# Tuning an antibody Fv against a small bacterial protein

The target was an unannotated bacterial protein, possibly a single domain of a larger one.

Target sequence: MADPIIPVVLWRPHCPFCRMLFSGIEQHGLKVELRNIWEDDEARTLLNQRIGSETVPSVLVGDEILVNPSITELMAVMREANK

Starting Fv: VH: EVQLVESGGGLVQPGGSLRLSCAASGFTFSSFAMNWVRQAPGKGLEWVGEILIKLLGYTTHYAESVKGRFTISRDDSKNSLYLQMNSLKTEDTAVYYCARLDQTVGDDGGAYIQLDPWGQGTTVTVSS VL: DIVMTQTPLSLSVTPGQPASISCKSSQSLLDDQGYTYLNWVLQKPGQSPQRLIYEVSNRASGVPDRFSGSGSGTDFTLKISRVEAEDVGVYYCMQSYGPITFGQGTKLEIK

The predicted pose of the binder on its target:
Amino acid sequence: MADPIIPVVLWRPHCPFCRMLFSGIEQHGLKVELRNIWEDDEARTLLNQRIGSETVPSVLVGDEILVNPSITELMAVMREANK
Amino acid sequence: EVQLVESGGGLVQPGGSLRLSCAASGFTFSSFAMNWVRQAPGKGLEWVGEILIKLLGYTTHYAESVKGRFTISRDDSKNSLYLQMNSLKTEDTAVYYCARLDQTVGDDGGAYIQLDPWGQGTTVTVSS
Amino acid sequence: DIVMTQTPLSLSVTPGQPASISCKSSQSLLDDQGYTYLNWVLQKPGQSPQRLIYEVSNRASGVPDRFSGSGSGTDFTLKISRVEAEDVGVYYCMQSYGPITFGQGTKLEIK
Repeated sequence: MADPIIPVVLWRPHCPFCRMLFSGIEQHGLKVELRNIWEDDEARTLLNQRIGSETVPSVLVGDEILVNPSITELMAVMREANK
Repeated sequence: EVQLVESGGGLVQPGGSLRLSCAASGFTFSSFAMNWVRQAPGKGLEWVGEILIKLLGYTTHYAESVKGRFTISRDDSKNSLYLQMNSLKTEDTAVYYCARLDQTVGDDGGAYIQLDPWGQGTTVTVSS
Repeated sequence: DIVMTQTPLSLSVTPGQPASISCKSSQSLLDDQGYTYLNWVLQKPGQSPQRLIYEVSNRASGVPDRFSGSGSGTDFTLKISRVEAEDVGVYYCMQSYGPITFGQGTKLEIK
């Protein structure tokens, strides 16, 4: 049995879209890993390498990256990834 | 009604300590980052620090002028924000406001960030 | 820290005349998603600060349409088309891109 994929949320302080995603995460009880790109140089470098910018929130789901997803989009990708 | 009410201000000698409280009502306190802002007599607004939500580890950030002396905390079960002030200096004399960081994305996809509401303020006087 | 610089620091305006306040930031307040982290805050005499303008140009609820904000990047302006007695107070620009900082404030008085 494969373990469920835990999405990795790349975020920064004061980001309104990050706040919106956080509300959805809390409302749905979604388990996530959080990486603050302003305090985590590795996460910041990874984001720039994957999408060519520092756009947040960006969410890693396995090998995929979602740029500014809604909670609904994130959950749909999660369901597919865990099949 | 969304409301913030500060308390705990007073007169204290240099080197002393004081703890301020901010009582929140009318909104889901645990969902918002909270801020302290101060205003010295006859001066402008100075950001003191912030505390983030539980999901973000209640992380705090401080202005350099207060770092190491002030500690922000919150109790989400009591809808309360706190500011512990230690090693007080005369330049810490000010009215202290708490303010909510409101971060909303509207249905039109637009976003805003603002400090709203602000409390009425509580006065701290640090004097020999 | 992002430094916010307001000019002028004081204005004395005849009622019914326009007023204009400039705010400049030490770095761009625009993020990769097009949001600009610039607000205006008003503190009327004897009161706590209150919201006025968010994201450069949007009036907060209850703010009269004689208030308008404009600008981009690092240069921002607050205008009052016709100053009224109730507009007296200190106007602050504020950024929230990073740790919050305020301009020095512009005191508006009626002459």

The site centred on the loop from R12 to C15 and the helix after it, which presented P16, F17, R19, M20 and F22. Nearby lay the strand residues W11 and L34 and loops carrying W38 and T55.

Binder residues are marked HC (heavy chain) or LC (light chain) and numbered sequentially along each chain; unmarked residues belong to the target. Nothing was measured: all structures were predicted, and each substitution was judged by how the modelled interface scored.

## Trial 1: HC L55R and LC G98R

HC L55R in CDR-H2 and LC G98R in CDR-L3 together ranked far lower than the starting design. HC L55 had rested against F22, E26 and L34, while the LC G98 backbone hydrogen-bonded to H14. The variant could not be placed reliably, so a mismatch between long, charged side chains and these surfaces was only an inference.

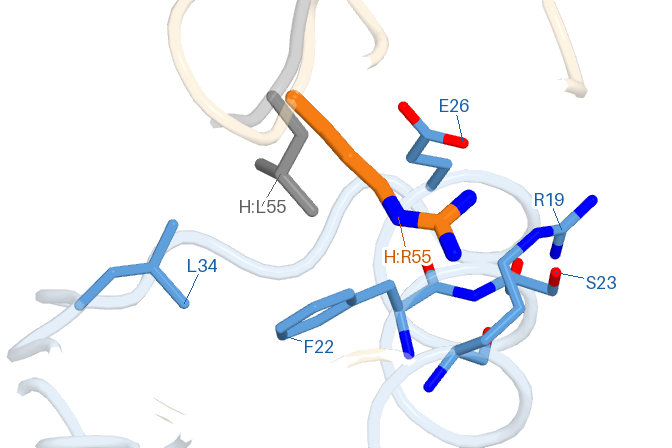
HC L55R laid onto the earlier pose near F22, E26 and L34, with the old side chain gray, the new one orange and target residues blue. In every panel, a dashed line is a polar contact in that particular model; a bond that most other predictions lack is treated as absent in the text.

## Trial 2: HC L56V and LC S96A

The predicted effect of HC L56V in CDR-H2 with LC S96A in CDR-L3 was strongly positive, and this design became the incumbent. Valine kept the contacts with W11 and F22, and alanine kept the backbone hydrogen bond to H14. Elsewhere, HC L52 reached P13 and the framework residue HC H61 met P13 and W38, although LC Q33 lost its hydrogen bonds. Trimming either side chain may have let the heavy chain settle closer.

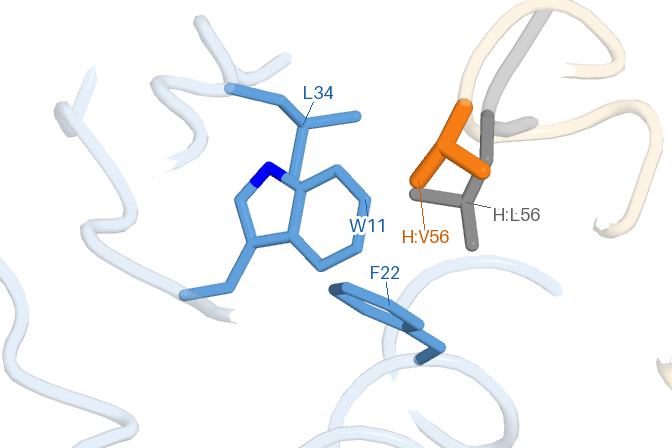
HC L56V beside W11, F22 and L34.

## Trial 3: HC L55V and HC I113A

HC L55V, paired with HC I113A in CDR-H3, underperformed the incumbent in silico. Valine retained F22 and E26 but no longer reached L34, and alanine gave up the isoleucine's contact with H14. The lost nonpolar surface probably outweighed gains elsewhere, including a salt bridge from LC D31 to R12.

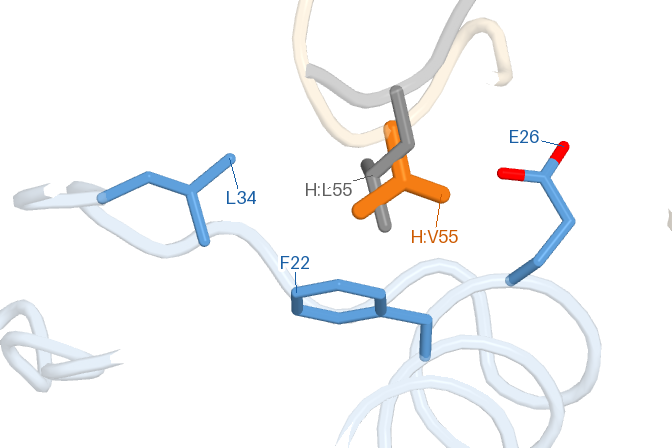
HC L55V beside F22, E26 and L34.

## Trial 4: HC T104V and LC A96Q

Combining HC T104V in CDR-H3 with LC A96Q was markedly inferior by the score. Valine lost the threonine's slight contact with P16. Glutamine only grazed H14 and P16, the backbone hydrogen bond to H14 disappeared, and the pose shifted. Since serine and alanine both supported that bond, LC position 96 may have lacked room for a long side chain.

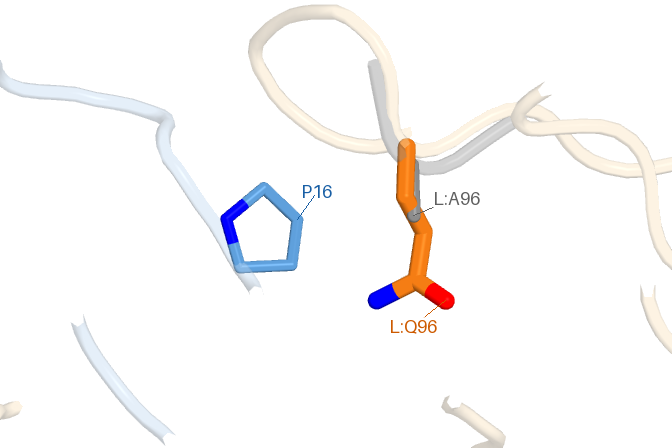
LC A96Q near P16, with the old binder laid onto the new pose.

## Trial 5: HC S31L and LC Q33L

HC S31L in CDR-H1 and LC Q33L in CDR-L1 had a strongly negative predicted effect. HC L31 preserved the backbone bond to R19, and LC L33 added F17 and N68 to the existing T55 contact. Next door, however, LC D32 lost its hydrogen bonds to S53 and the E54 backbone. CDR-L1 may have been unsettled, though the contacts did not fully explain so large a drop.

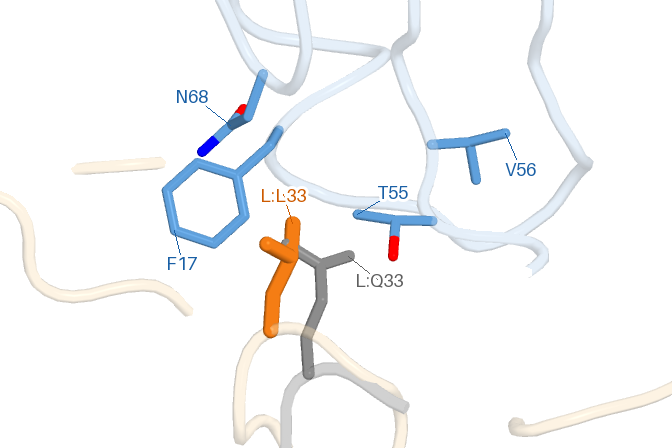
LC Q33L among F17, T55, V56 and N68.

## Trial 6: HC I53V and HC L101H

With HC I53V in CDR-H2 and HC L101H in CDR-H3, the design ranked much lower. HC I53 had only brushed F22, whereas HC L101 had lain against H14. No dependable pose emerged. A polar ring may have suited the space beside H14 poorly, but neither substitution was tested alone.

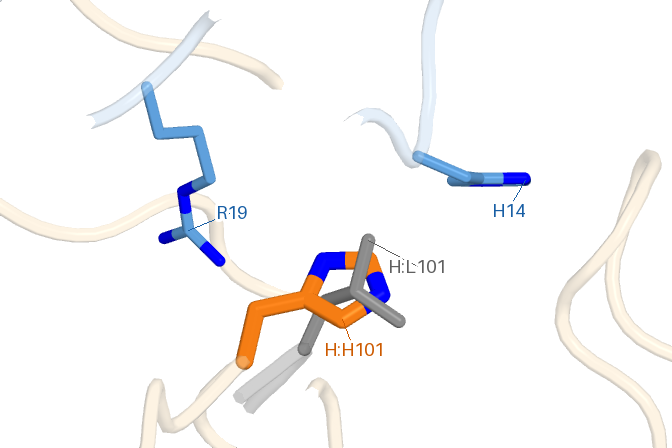
HC L101H near H14 and R19.

## Trial 7: HC L55W and LC G98H

HC L55W with LC G98H was inferior by the score. Tryptophan kept F22 and E26 but exchanged L34 for I25. Histidine leaned against H14 and W38 without the glycine's backbone bond to H14, and HC H61 lost both W38 and E39. One or both rings may have been too bulky to preserve the existing fit.

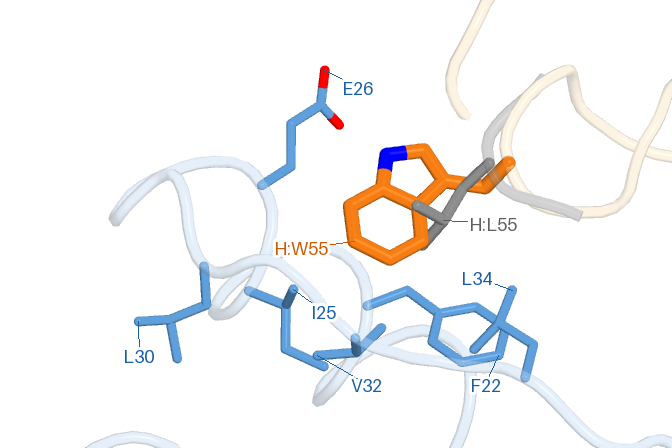
HC L55W beside F22, I25, E26 and L34.

## Trial 8: HC T104G and HC V105I

The adjacent CDR-H3 substitutions HC T104G and HC V105I outperformed the incumbent in silico and were carried forward. Glycine, like threonine, merely skimmed P16, and isoleucine covered P16, F17 and M20 as valine had. The light chain gained contacts with H14, P16 and F17, while HC Q103 drew away from H14 and P16. Fuller coverage of the hydrophobic patch, a freer loop backbone, or both could have accounted for the gain.

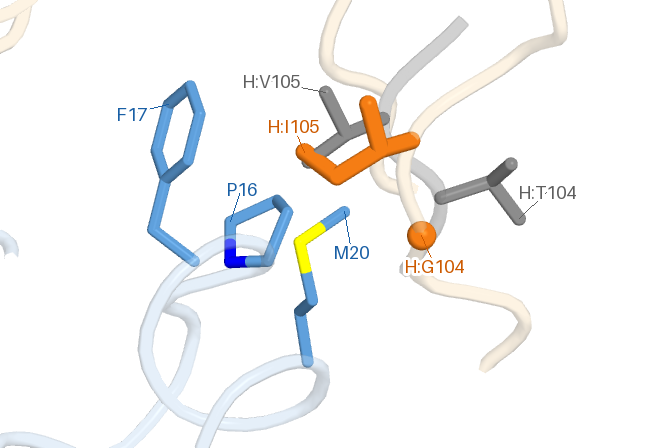
HC V105I and HC T104G near P16, F17 and M20.

## Trial 9: HC L55F

On its own, HC L55F ranked higher and gave the new incumbent. Phenylalanine kept the leucine's contacts with F22, E26 and L34 and added I25. Its ring appeared to span this largely nonpolar surface from helix to strand, whereas the valine and tryptophan variants had both lost L34.

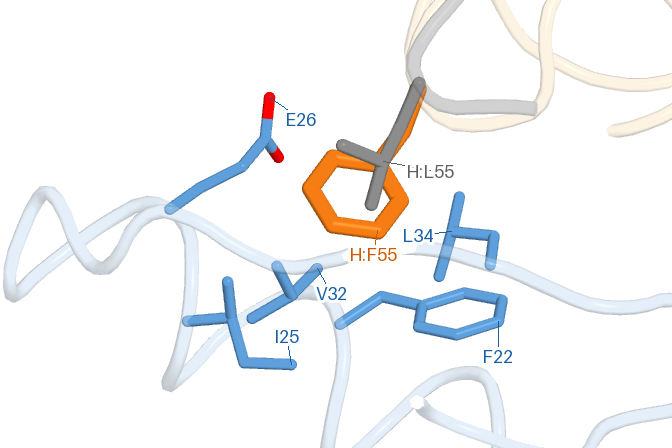
HC L55F beside F22, I25, E26 and L34.

## Trial 10: LC D32L

LC D32L in CDR-L1 ranked about level with the incumbent and was not kept. Aspartate had hydrogen-bonded to the backbone and side chain of T55; leucine simply lay against E54 and T55. Packing may have compensated for the lost bonds.

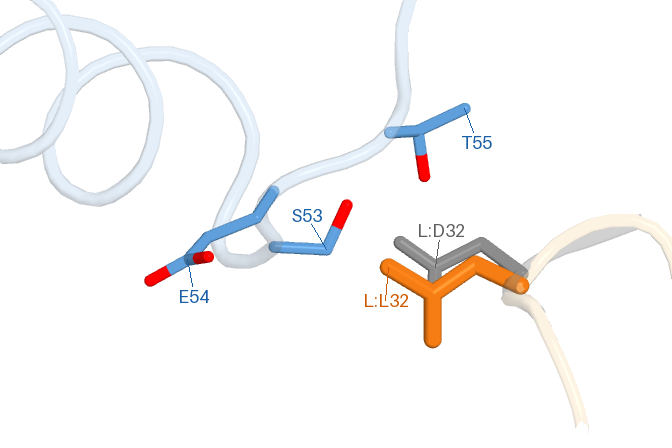
LC D32L beside S53, E54 and T55.

## Trial 11: HC S31Y

The predicted effect of HC S31Y was neutral, so serine stayed. The hydrogen bond to R19 came from the binder's backbone and survived, which probably explained the tolerance. HC I53 gained contact with R19 as HC Q103 lost its backbone bond to it.

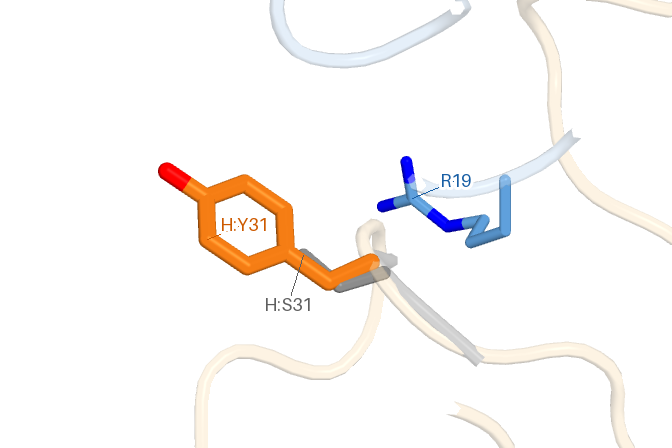
HC S31Y beside R19.

## Trial 12: HC F32I and HC F55V

HC F32I in CDR-H1, together with HC F55V, underperformed badly in silico. Isoleucine lost a glancing contact with R19, while valine held F22 and I25 but released E26 and L34. HC Q103 also lost its bond to the C15 backbone. As in trial 3, valine looked too short for its patch, though again a second substitution could have contributed.

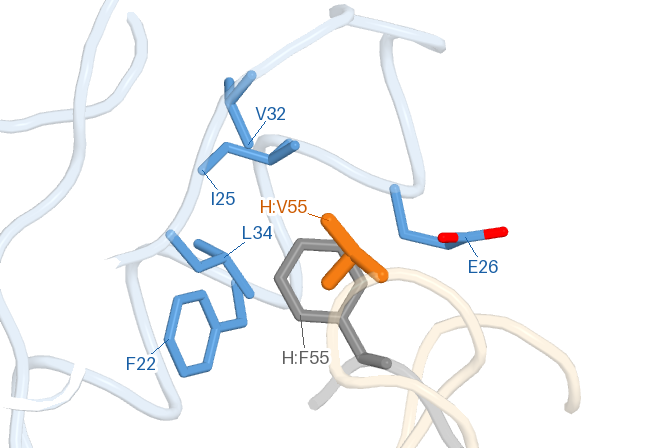
HC F55V near F22, I25, E26 and L34.

## Trial 13: LC G98A

LC G98A was roughly equivalent by the score, and the incumbent stood. Alanine preserved the backbone bond to H14. There seemed to be room for a methyl group here, whereas arginine and histidine had appeared only in lower-ranking pairs.

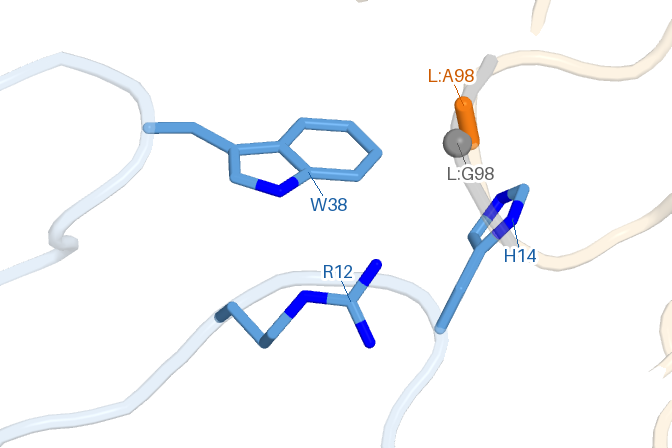
LC G98A near R12, H14 and W38.

## Trial 14: HC S31L and HC Q103E

HC S31L with HC Q103E in CDR-H3 left the ranking essentially unchanged, and neither was retained. Both positions kept their backbone bonds to R19, and glutamate, like glutamine, bonded to the C15 backbone and lay along R19. The new charge produced no salt bridge. Tolerance of HC S31L here pointed to LC Q33L as the likelier liability in trial 5, albeit on a different background.

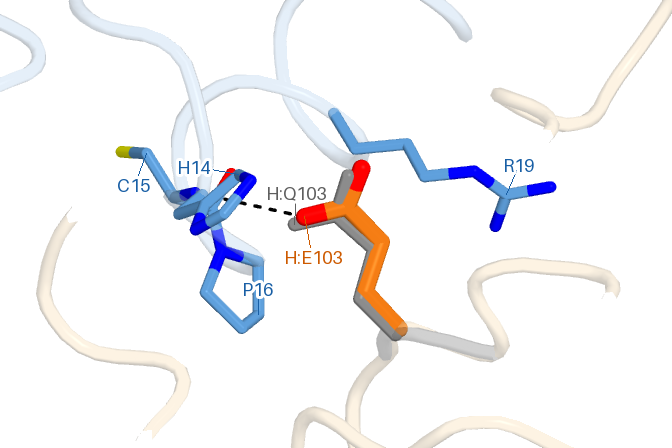
HC Q103E beside H14, C15, P16 and R19.

## Trial 15: HC L101Y and HC I105Y

Introducing HC L101Y and HC I105Y into CDR-H3 had a large negative predicted effect. HC Y101 hydrogen-bonded to H14, which the leucine had by now only grazed, but HC Y105 kept just F17 and M20, losing P16. The bond from HC Q103 to C15 and the contact of HC A111 with F17 also went. The added bulk probably disturbed the loop's fit against the helix.

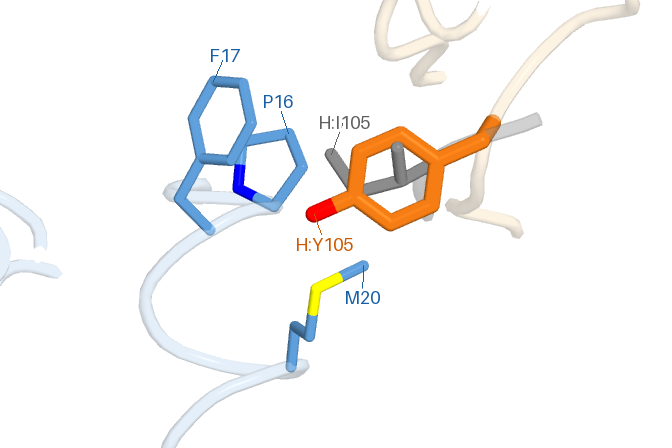
HC I105Y near P16, F17 and M20.

## Trial 16: LC Y97Q

LC Y97Q in CDR-L3 performed about as well as the incumbent in silico and was not adopted. Its backbone bond to R12 persisted, suggesting that the ring was dispensable. LC D31 gained a salt bridge with R12, while LC D32 lost part of its contact with T55.

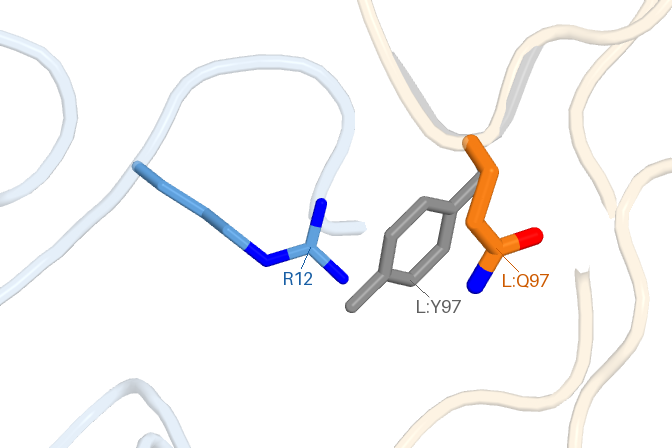
LC Y97Q beside R12.

## What the target wanted from a binder

The best design was the one from trial 9. It carried HC L55F, HC L56V, HC T104G, HC V105I and LC S96A, ranked far higher than the start, and had a confidently predicted interface.

Final Fv: VH: EVQLVESGGGLVQPGGSLRLSCAASGFTFSSFAMNWVRQAPGKGLEWVGEILIKFVGYTTHYAESVKGRFTISRDDSKNSLYLQMNSLKTEDTAVYYCARLDQGIGDDGGAYIQLDPWGQGTTVTVSS VL: DIVMTQTPLSLSVTPGQPASISCKSSQSLLDDQGYTYLNWVLQKPGQSPQRLIYEVSNRASGVPDRFSGSGSGTDFTLKISRVEAEDVGVYYCMQAYGPITFGQGTKLEIK

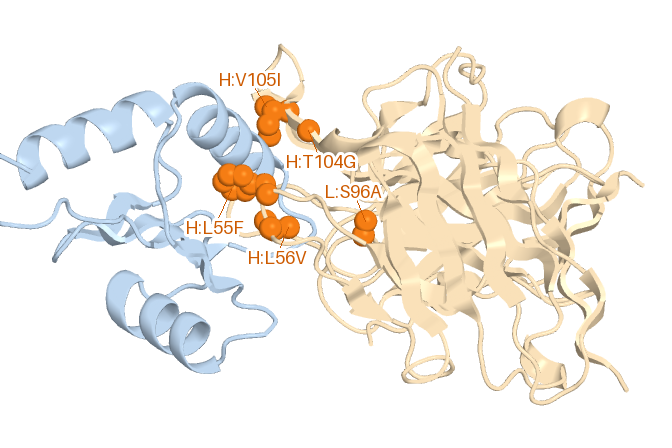
The final complex, with the target pale blue, the binder pale orange and side chains that differ from the start as orange spheres.

The predictions favored well-sized hydrophobic side chains on two patches. Phenylalanine at HC 55, the only gain traced to a single substitution, spanned F22, I25, E26 and L34, with HC V56 alongside on W11 and F22. HC I105, which arrived together with HC G104, covered P16, F17 and M20.

Around R12 and H14, the predictions favored small residues at LC 96 and LC 98 that preserved the CDR-L3 backbone hydrogen bonds. Polar partners completed the interface: HC E50 for H14, HC H61 for E39, glutamine or glutamate at HC 103 for C15, and LC Q33 for V56. HC 31, LC 32 and LC 97 tolerated the changes tried without benefit.

The features to avoid, all inferred from paired substitutions, were a short, charged or oversized residue at HC 55, bulk at LC 96 or LC 98, polar rings at HC 101 or HC 105, and probably leucine at LC 33. New contacts gave no assurance of better predicted binding when they displaced existing ones.